# Swapping residues in a minibinder for a Gemmatimonas DUF1801 protein

The target was a DUF1801 domain-containing protein from Gemmatimonas sp.

Target sequence: MIITSRIEVRMAEPKTQPTTESLTSYLSRIDDPARRADCAAIAEIMTKVTKKPAVIWGTAIVGFDTYKMEYANGKTGDWPVLAFAARKNDVTLYLSKTVMDEEDLAATLGKAKQEGGCLHIKKLTDVNLKALQQLCARTAKGKEA

Starting binder: SLRKEVVNEIRRLAKENGDPSLLEYEEIVLENGSEKSLKKLKSIASSKYPPLYSRVEQVIEKL

Structure prediction before any mutation:
Amino acid sequence: MIITSRIEVRMAEPKTQPTTESLTSYLSRIDDPARRADCAAIAEIMTKVTKKPAVIWGTAIVGFDTYKMEYANGKTGDWPVLAFAARKNDVTLYLSKTVMDEEDLAATLGKAKQEGGCLHIKKLTDVNLKALQQLCARTAKGKEA
Amino acid sequence: SLRKEVVNEIRRLAKENGDPSLLEYEEIVLENGSEKSLKKLKSIASSKYPPLYSRVEQVIEKL
């Protein structure tokens, strides 16, 4: 047996990057019709706020616009200004911790759960859509170069 | 595997973006990290590391 011929099993996964998948294709992968409709509505809000079309990043992320996100060492990488991901039991929105910590919007948002810069929504009908659009708009404003 | 994807993202962030503190979570993820441990990593990633957050969520969904 030739052990020295063993192929190194390094799974250097690519960075999450823009793809050519359409929003329609992405939405068709969502089995729950209610979540599919909620994701379509969130996409409409994020399109309106950014004035940019949806771009699918990797397999899971629907992104809108792009900015240079700073890492701990001051280097940057591309990331969408606004984004969401459909999950099994909810939808994750990628927003801003600073914006969501503002008490006036958090108090009026409705039934959603914040974790850092991320917001989890189970049903869009449980959320104040005007407040959500304002969170999206403030997030996008904070990421302008 | 999805766990390997998380480890690769941790290594990328530590090496390419200068945050070596993330390496402490590598072994937890590889060595059969529990849902609780993965949720802790998710929380850590939630403000500064959206790509890592997304990959950790994918791992949790498969548990």

Every structure and outcome here reflects a computer's prediction of the interface, and none was measured in a lab.

Round 1. The starting binder, our first reference, received p.Glu5Asp, p.Tyr53Asn and p.Glu61Asp. Glu5 had no lasting target contact, Tyr53 lay against the target's Tyr94, Glu115 and Cys118 and hydrogen-bonded to Glu115 and His120, and Glu61 touched the target's Arg87 and hydrogen-bonded to the Lys88 backbone. Computed binding went down sharply. No reliable binding arrangement emerged. Losing the aromatic ring was a plausible cause, though the swaps could not be separated.

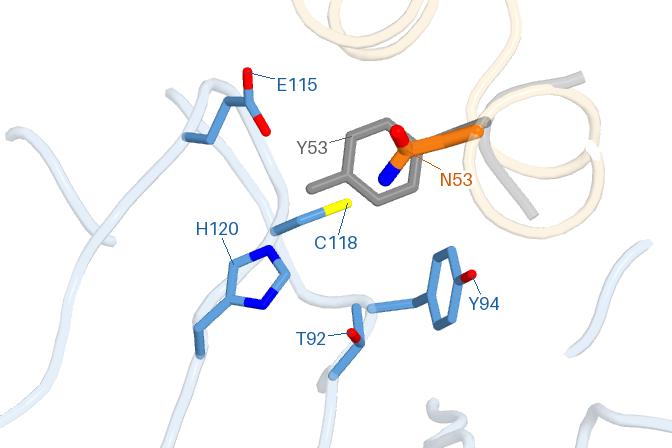
The p.Tyr53Asn swap overlaid on the reference pose, with the old side chain gray, the new one orange, and target residues including Tyr94, Glu115 and His120 blue. The close-ups each come from a single predicted structure, whose polar contacts are dashed; a bond that most other predictions lack is treated as absent in the text.

Round 2. On its own, p.Glu61Leu replaced the binder's acid beside target Arg87 and Lys88. The modelled interaction got much weaker, and the binder could not be placed with confidence. Leucine has neither charge nor side-chain hydrogen bonding, so it probably suited this basic loop poorly.

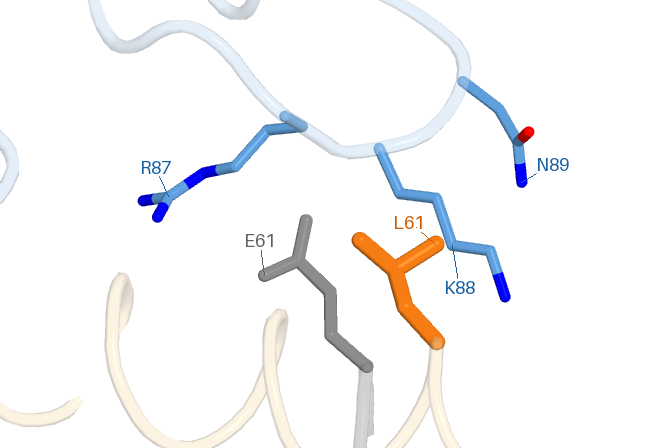
The p.Glu61Leu swap overlaid on the reference pose, near target Arg87, Lys88 and Asn89.

Round 3. Next, p.Glu5Ala changed a residue without steady target contacts, while p.Glu61Lys reversed the charge facing target Arg87 and Lys88. This variant was expected to be a far weaker binder. Its position was uncertain, but repulsion between the new lysine and those basic residues seemed a reasonable explanation.

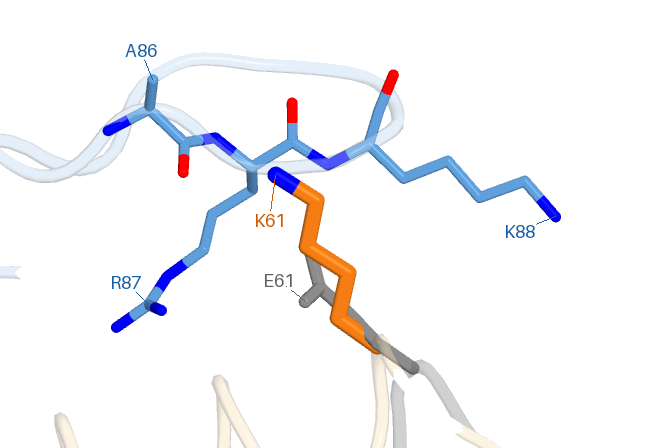
The p.Glu61Lys swap overlaid on the reference pose, near target Ala86, Arg87 and Lys88.

Round 4. The swap p.Glu57Ser shortened a fourth-helix residue that formed a salt bridge with target Arg87 and a hydrogen bond with Thr92. It was predicted to destabilize the complex severely, leaving no trustworthy pose. Serine presumably lacked both the reach and the charge for that job.

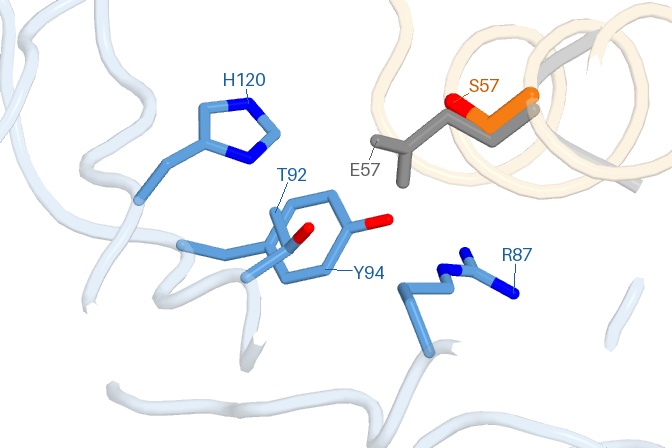
The p.Glu57Ser swap overlaid on the reference pose, near target Arg87, Thr92 and Tyr94.

Round 5. With p.Glu61Thr, a small polar residue took over from the glutamate touching target Arg87 and Lys88. The modelled interface deteriorated badly, again without a dependable pose. Polarity alone was apparently insufficient here.

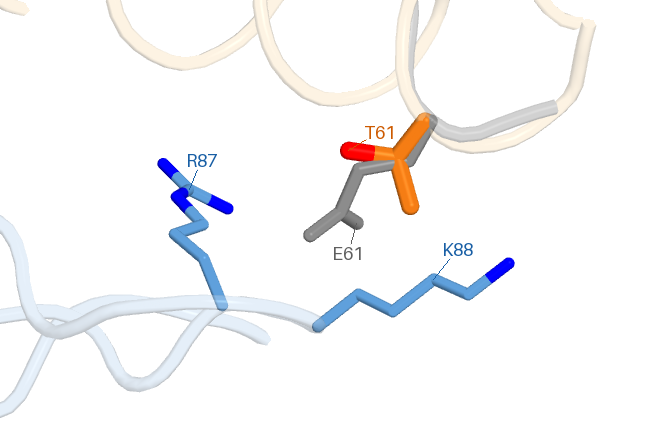
The p.Glu61Thr swap overlaid on the reference pose, near target Arg87 and Lys88.

Round 6. Here p.Pro51Gln was paired with p.Glu61Asp. Pro51 rested on the target's Trp79, and Glu61 met its Arg87 and Lys88. Computed binding went up, and this became the reference. Gln51 stayed on Trp79, while Asp61 kept the Lys88 backbone bond and added a salt bridge to Arg87, although the binder's first helix lost some contacts with target Tyr71 and Asn73. The shorter acid may have fitted the loop better, but neither swap was tested alone.

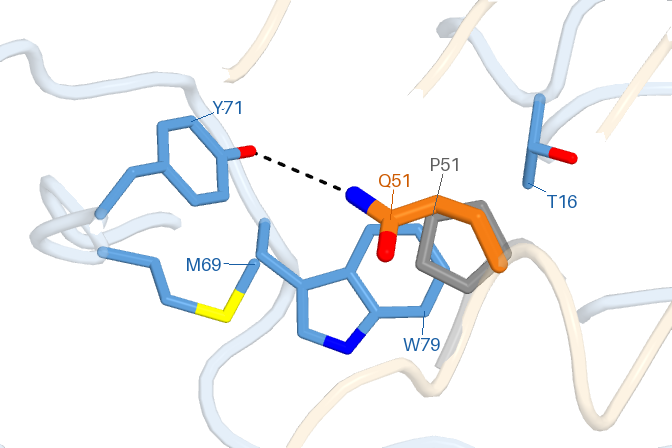
The p.Pro51Gln swap among target Thr16, Met69, Tyr71 and Trp79.

Round 7. The swaps were p.Glu9Phe, p.Lys42Val and p.Glu57Lys. Glu9 had no stable target partner, Lys42 formed a salt bridge with target Glu115, and Glu57 engaged target Arg87 and Thr92. The modelled interaction got much weaker. No convincing placement was found, perhaps because both salt bridges were removed and a positive charge was set beside Arg87.

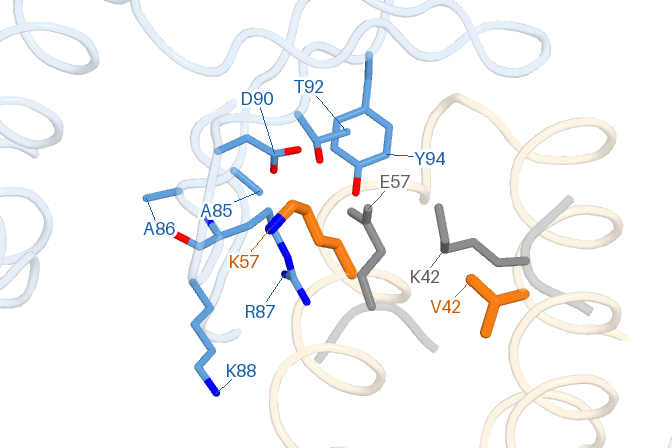
The p.Glu57Lys and p.Lys42Val swaps overlaid on the reference pose, with target residues including Arg87, Lys88 and Thr92.

Round 8. This round combined p.Arg12Phe, at a first-helix residue touching target Lys15, with p.Ser54Gly, at a fourth-helix residue touching target Ile61. The pair was predicted to destabilize the complex greatly. With no reliable pose to inspect, the cause remained unclear.

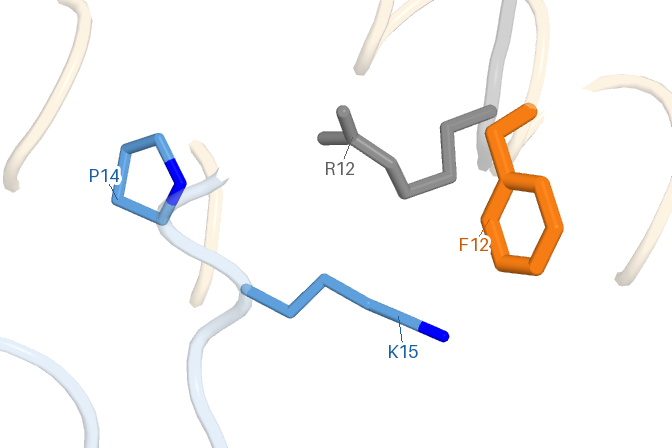
The p.Arg12Phe swap overlaid on the reference pose, near target Pro14 and Lys15.

Round 9. The swap p.Lys4Glu reversed a charge in the binder's first helix, where Lys4 had no persistent target contact. Computed binding stayed about level. Glu4 found no partner either, which likely explained the indifference, and the swap was not kept.

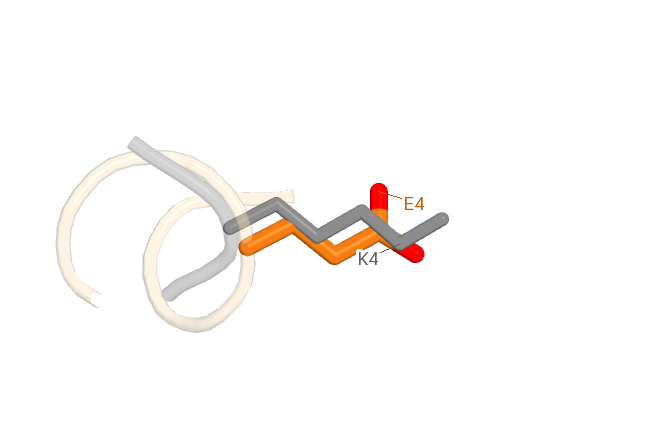
The p.Lys4Glu swap, with no target residue close enough to draw.

Round 10. Then came p.Asn8Glu, p.Arg12Phe and p.Gln58Asp. Asn8 had no regular contact, Arg12 touched target Lys15, and Gln58 hydrogen-bonded to target Thr59 and leaned on Ala60. The result was expected to be a far stronger binder and became the reference. Phe12 nestled against the target's Ala12, Glu13, Pro14 and Tyr71, Asp58 formed a salt bridge with target Arg87, and Glu8 merely grazed target Lys15. The binder's Glu16 also gained hydrogen bonds to target Asn73. Aromatic packing and charge pairing could both have helped, but the contrast with round 8 showed that Phe12 had to be judged in context.

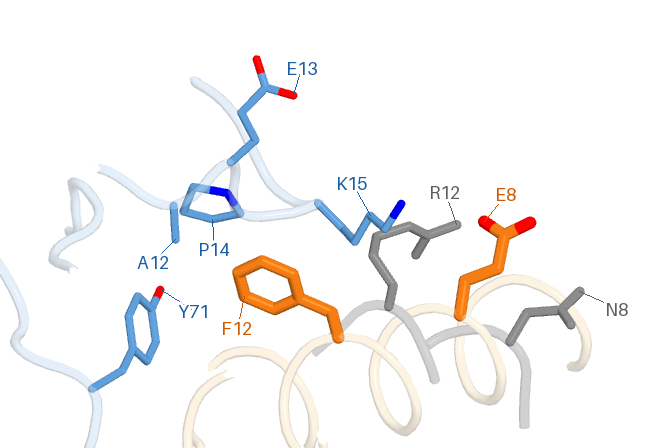
The p.Arg12Phe and p.Asn8Glu swaps near target Ala12, Glu13, Pro14, Lys15 and Tyr71.

Round 11. In this variant, p.Ser46Tyr joined p.Glu57Ser. Ser46, in the third helix, touched target Glu115 and made a backbone-to-backbone hydrogen bond with Gly117, while Glu57 held target Arg87 and Thr92. The modelled interface deteriorated sharply. Tyr46 touched Glu115 and Gly116 but lost the Gly117 bond, and the binder's Lys42 lost its salt bridge. Ser57 still touched Arg87 but made neither of the glutamate's polar bonds. Either swap could have contributed.

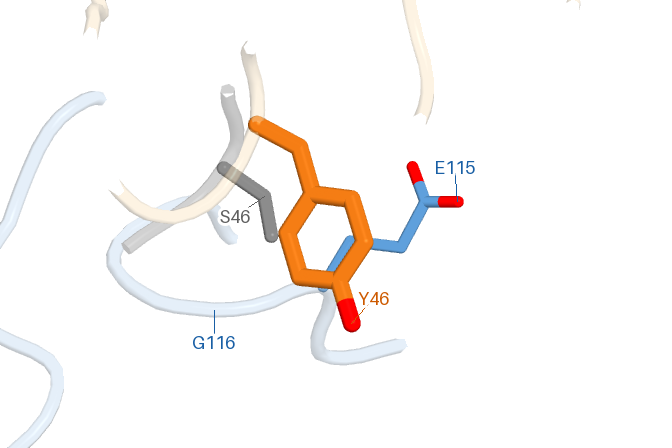
The p.Ser46Tyr swap beside target Glu115 and Gly116.

Round 12. The swaps p.Ser54Asp and p.Asp61Glu both bordered target Arg87. Ser54 hydrogen-bonded to it and touched target Ile61, and the binder's Asp61 formed a salt bridge with it and contacted Lys88. Computed binding went down. Glu61 preserved its predecessor's contacts and Asp54 gained a salt bridge to Arg87, but the binder's Glu57 and Lys42 lost theirs. The extra acid may simply have competed with Glu57 for the same arginine.

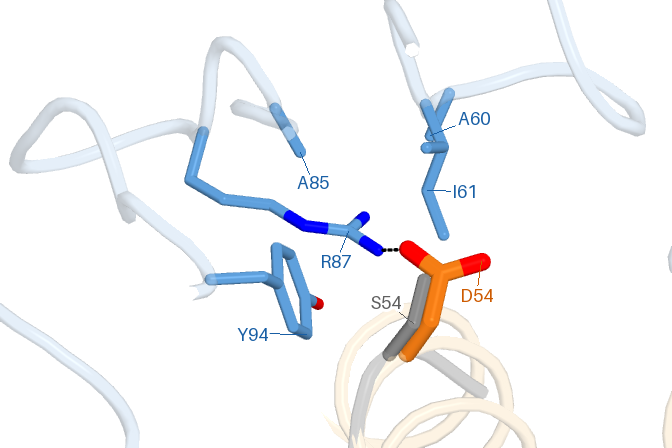
The p.Ser54Asp swap among target Ala60, Ile61, Arg87 and Tyr94.

Round 13. The single swap p.Glu16Leu changed a first-helix residue that touched target Ala12 and Tyr71, hydrogen-bonded to Asn73 through both backbone and side chain, and formed a salt bridge with Lys75. The modelled interaction got weaker. Leu16 retained the Tyr71 contact and its backbone bonds, so the missing polar side-chain interactions probably accounted for the drop.

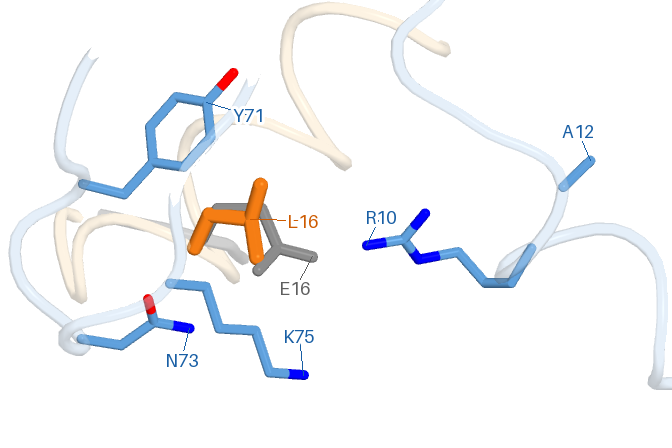
The p.Glu16Leu swap near target Ala12, Tyr71, Asn73 and Lys75.

Round 14. This time p.Glu9Lys, p.Glu16Lys and p.Pro50Ile came together. Glu9 touched target Lys15, Glu16 engaged target Asn73 and Lys75, and Pro50 sat against target Met69, Trp79 and Tyr94. The combination was predicted to destabilize the complex markedly. Lys9 hydrogen-bonded to the target's Pro14 backbone, Lys16 lost the Asn73 bonds and lay near the like-charged Lys75, and Ile50 no longer touched Met69. Repulsion and poorer packing were both plausible causes.

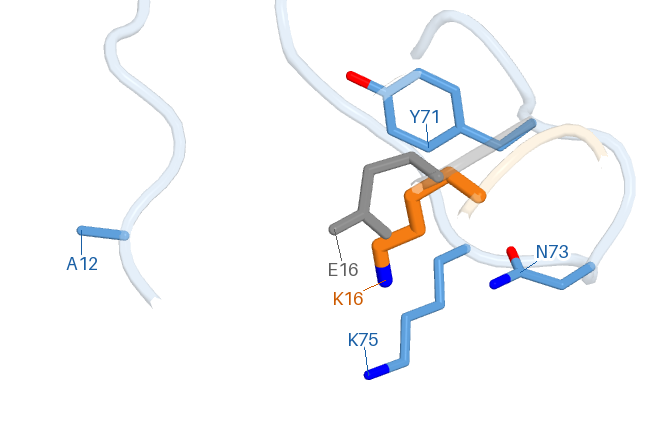
The p.Glu16Lys swap near target Tyr71, Asn73 and Lys75.

Round 15. The binder received p.Glu16Gln, p.Asn17Tyr and p.Tyr53Asn. Glu16 and Asn17 gripped the target between Tyr71 and Lys75, while Tyr53 engaged target Tyr94, Glu115, Cys118 and His120. Computed binding went down steeply. The binder adopted a different pose, with Gln16 on target Trp79, Tyr17 just brushing Met69 and Asn53 hardly reaching Glu115. Altering separate anchoring regions at once probably undid the original arrangement.

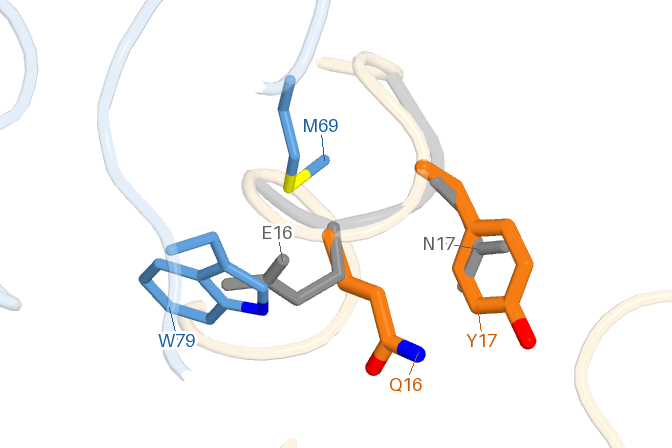
The p.Glu16Gln and p.Asn17Tyr swaps near target Met69 and Trp79, with the old binder overlaid on the new pose.

Round 16. By itself, p.Glu16Arg reversed the charge of the residue bonded to target Asn73 and Lys75. This variant was expected to be a weaker binder. Arg16 reached the target's Thr76 backbone but gave up the salt bridge and some bonding to Asn73, and the binder's Phe12 slipped off target Tyr71. As with leucine, the replacement apparently could not match the acid's interactions.

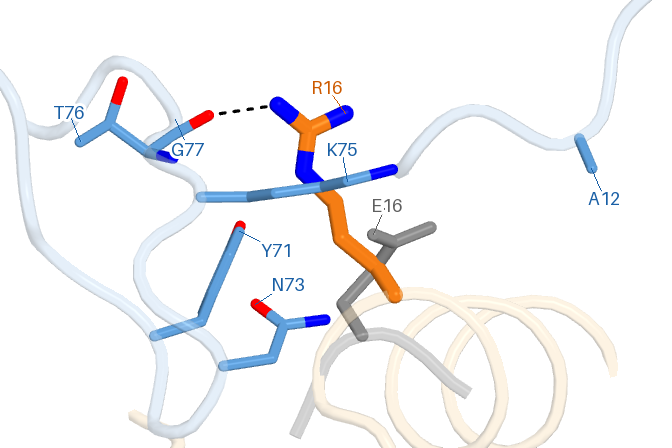
The p.Glu16Arg swap near target Tyr71, Asn73, Lys75 and Thr76.

Round 17. The swap p.Ser46His altered the residue lying against target Glu115 and bonded to the Gly117 backbone. The modelled interaction got far weaker. Like tyrosine, histidine touched Glu115 and Gly116, while the Gly117 bond and the binder's Lys42 salt bridge disappeared. A bulky ring likely kept the helix from approaching this loop closely.

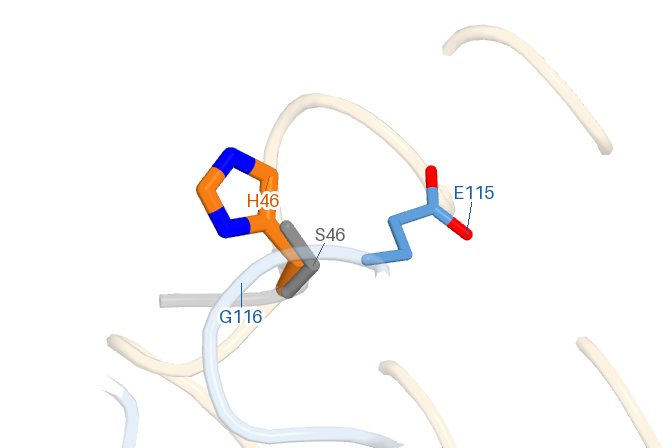
The p.Ser46His swap beside target Glu115 and Gly116.

Round 18. Here p.Ser54Gly, on its own, removed a side chain that touched target Ile61 and hydrogen-bonded to Arg87. The modelled interface improved, and the swap was kept. Gly54 retained its backbone bond to Arg87, and the binder's Glu9, Arg55 and Asp58 gained contacts with target Thr16, the Lys15 backbone and Thr59, respectively. The freed space may have let the helices settle closer. Both swaps from round 8 were now present, so their effect seemed to depend on Glu8, Asp58 or both.

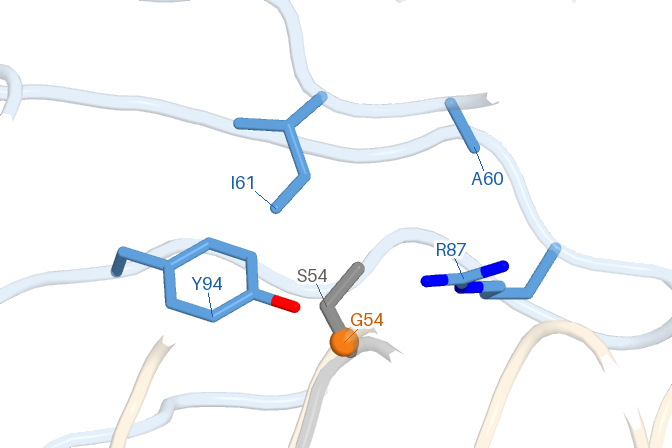
The p.Ser54Gly swap among target Ala60, Ile61, Arg87 and Tyr94.

The best design overall carried p.Asn8Glu, p.Arg12Phe, p.Pro51Gln, p.Ser54Gly, p.Gln58Asp and p.Glu61Asp. It had a confidently modelled interface and was predicted to bind far more strongly than the starting binder.

Final binder: SLRKEVVEEIRFLAKENGDPSLLEYEEIVLENGSEKSLKKLKSIASSKYPQLYGRVEDVIDKL

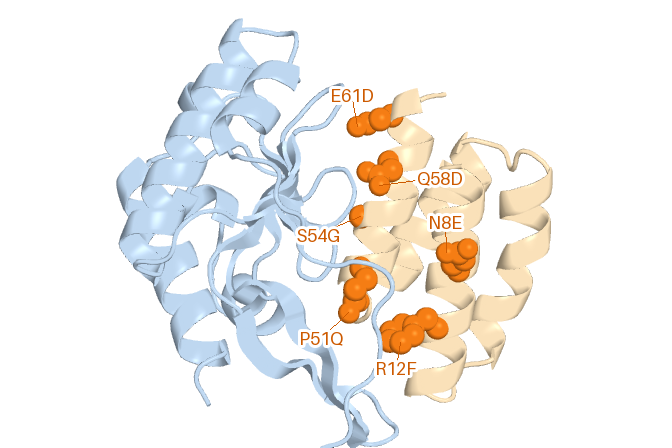
The whole final complex, with the target pale blue, the binder pale orange and the side chains that differ from the start as orange spheres.

Against this target, the predictions favored acids at binder positions 57, 58 and 61, gathered around target Arg87 and Lys88. Serine at 57 and neutral or positive residues at 61 fared badly. Once Glu8, Phe12 and Asp58 were in place, glycine was preferred at 54, where a further acid brought no apparent benefit.

On the binder's first helix, the predictions favored Phe12 against the target's Pro14 and Tyr71, and Glu16 bonding to target Asn73, while hydrophobic or positive replacements at 16 were disfavored. Binder Ser46 apparently needed to stay small, preserving its backbone bond to target Gly117 and the salt bridge from binder Lys42 to target Glu115. The binder's Asn17, Pro50 and Tyr53 also looked worth keeping, for polar bonding, compact nonpolar packing and a hydrogen-bonding aromatic ring, respectively, although they were only ever changed alongside other residues.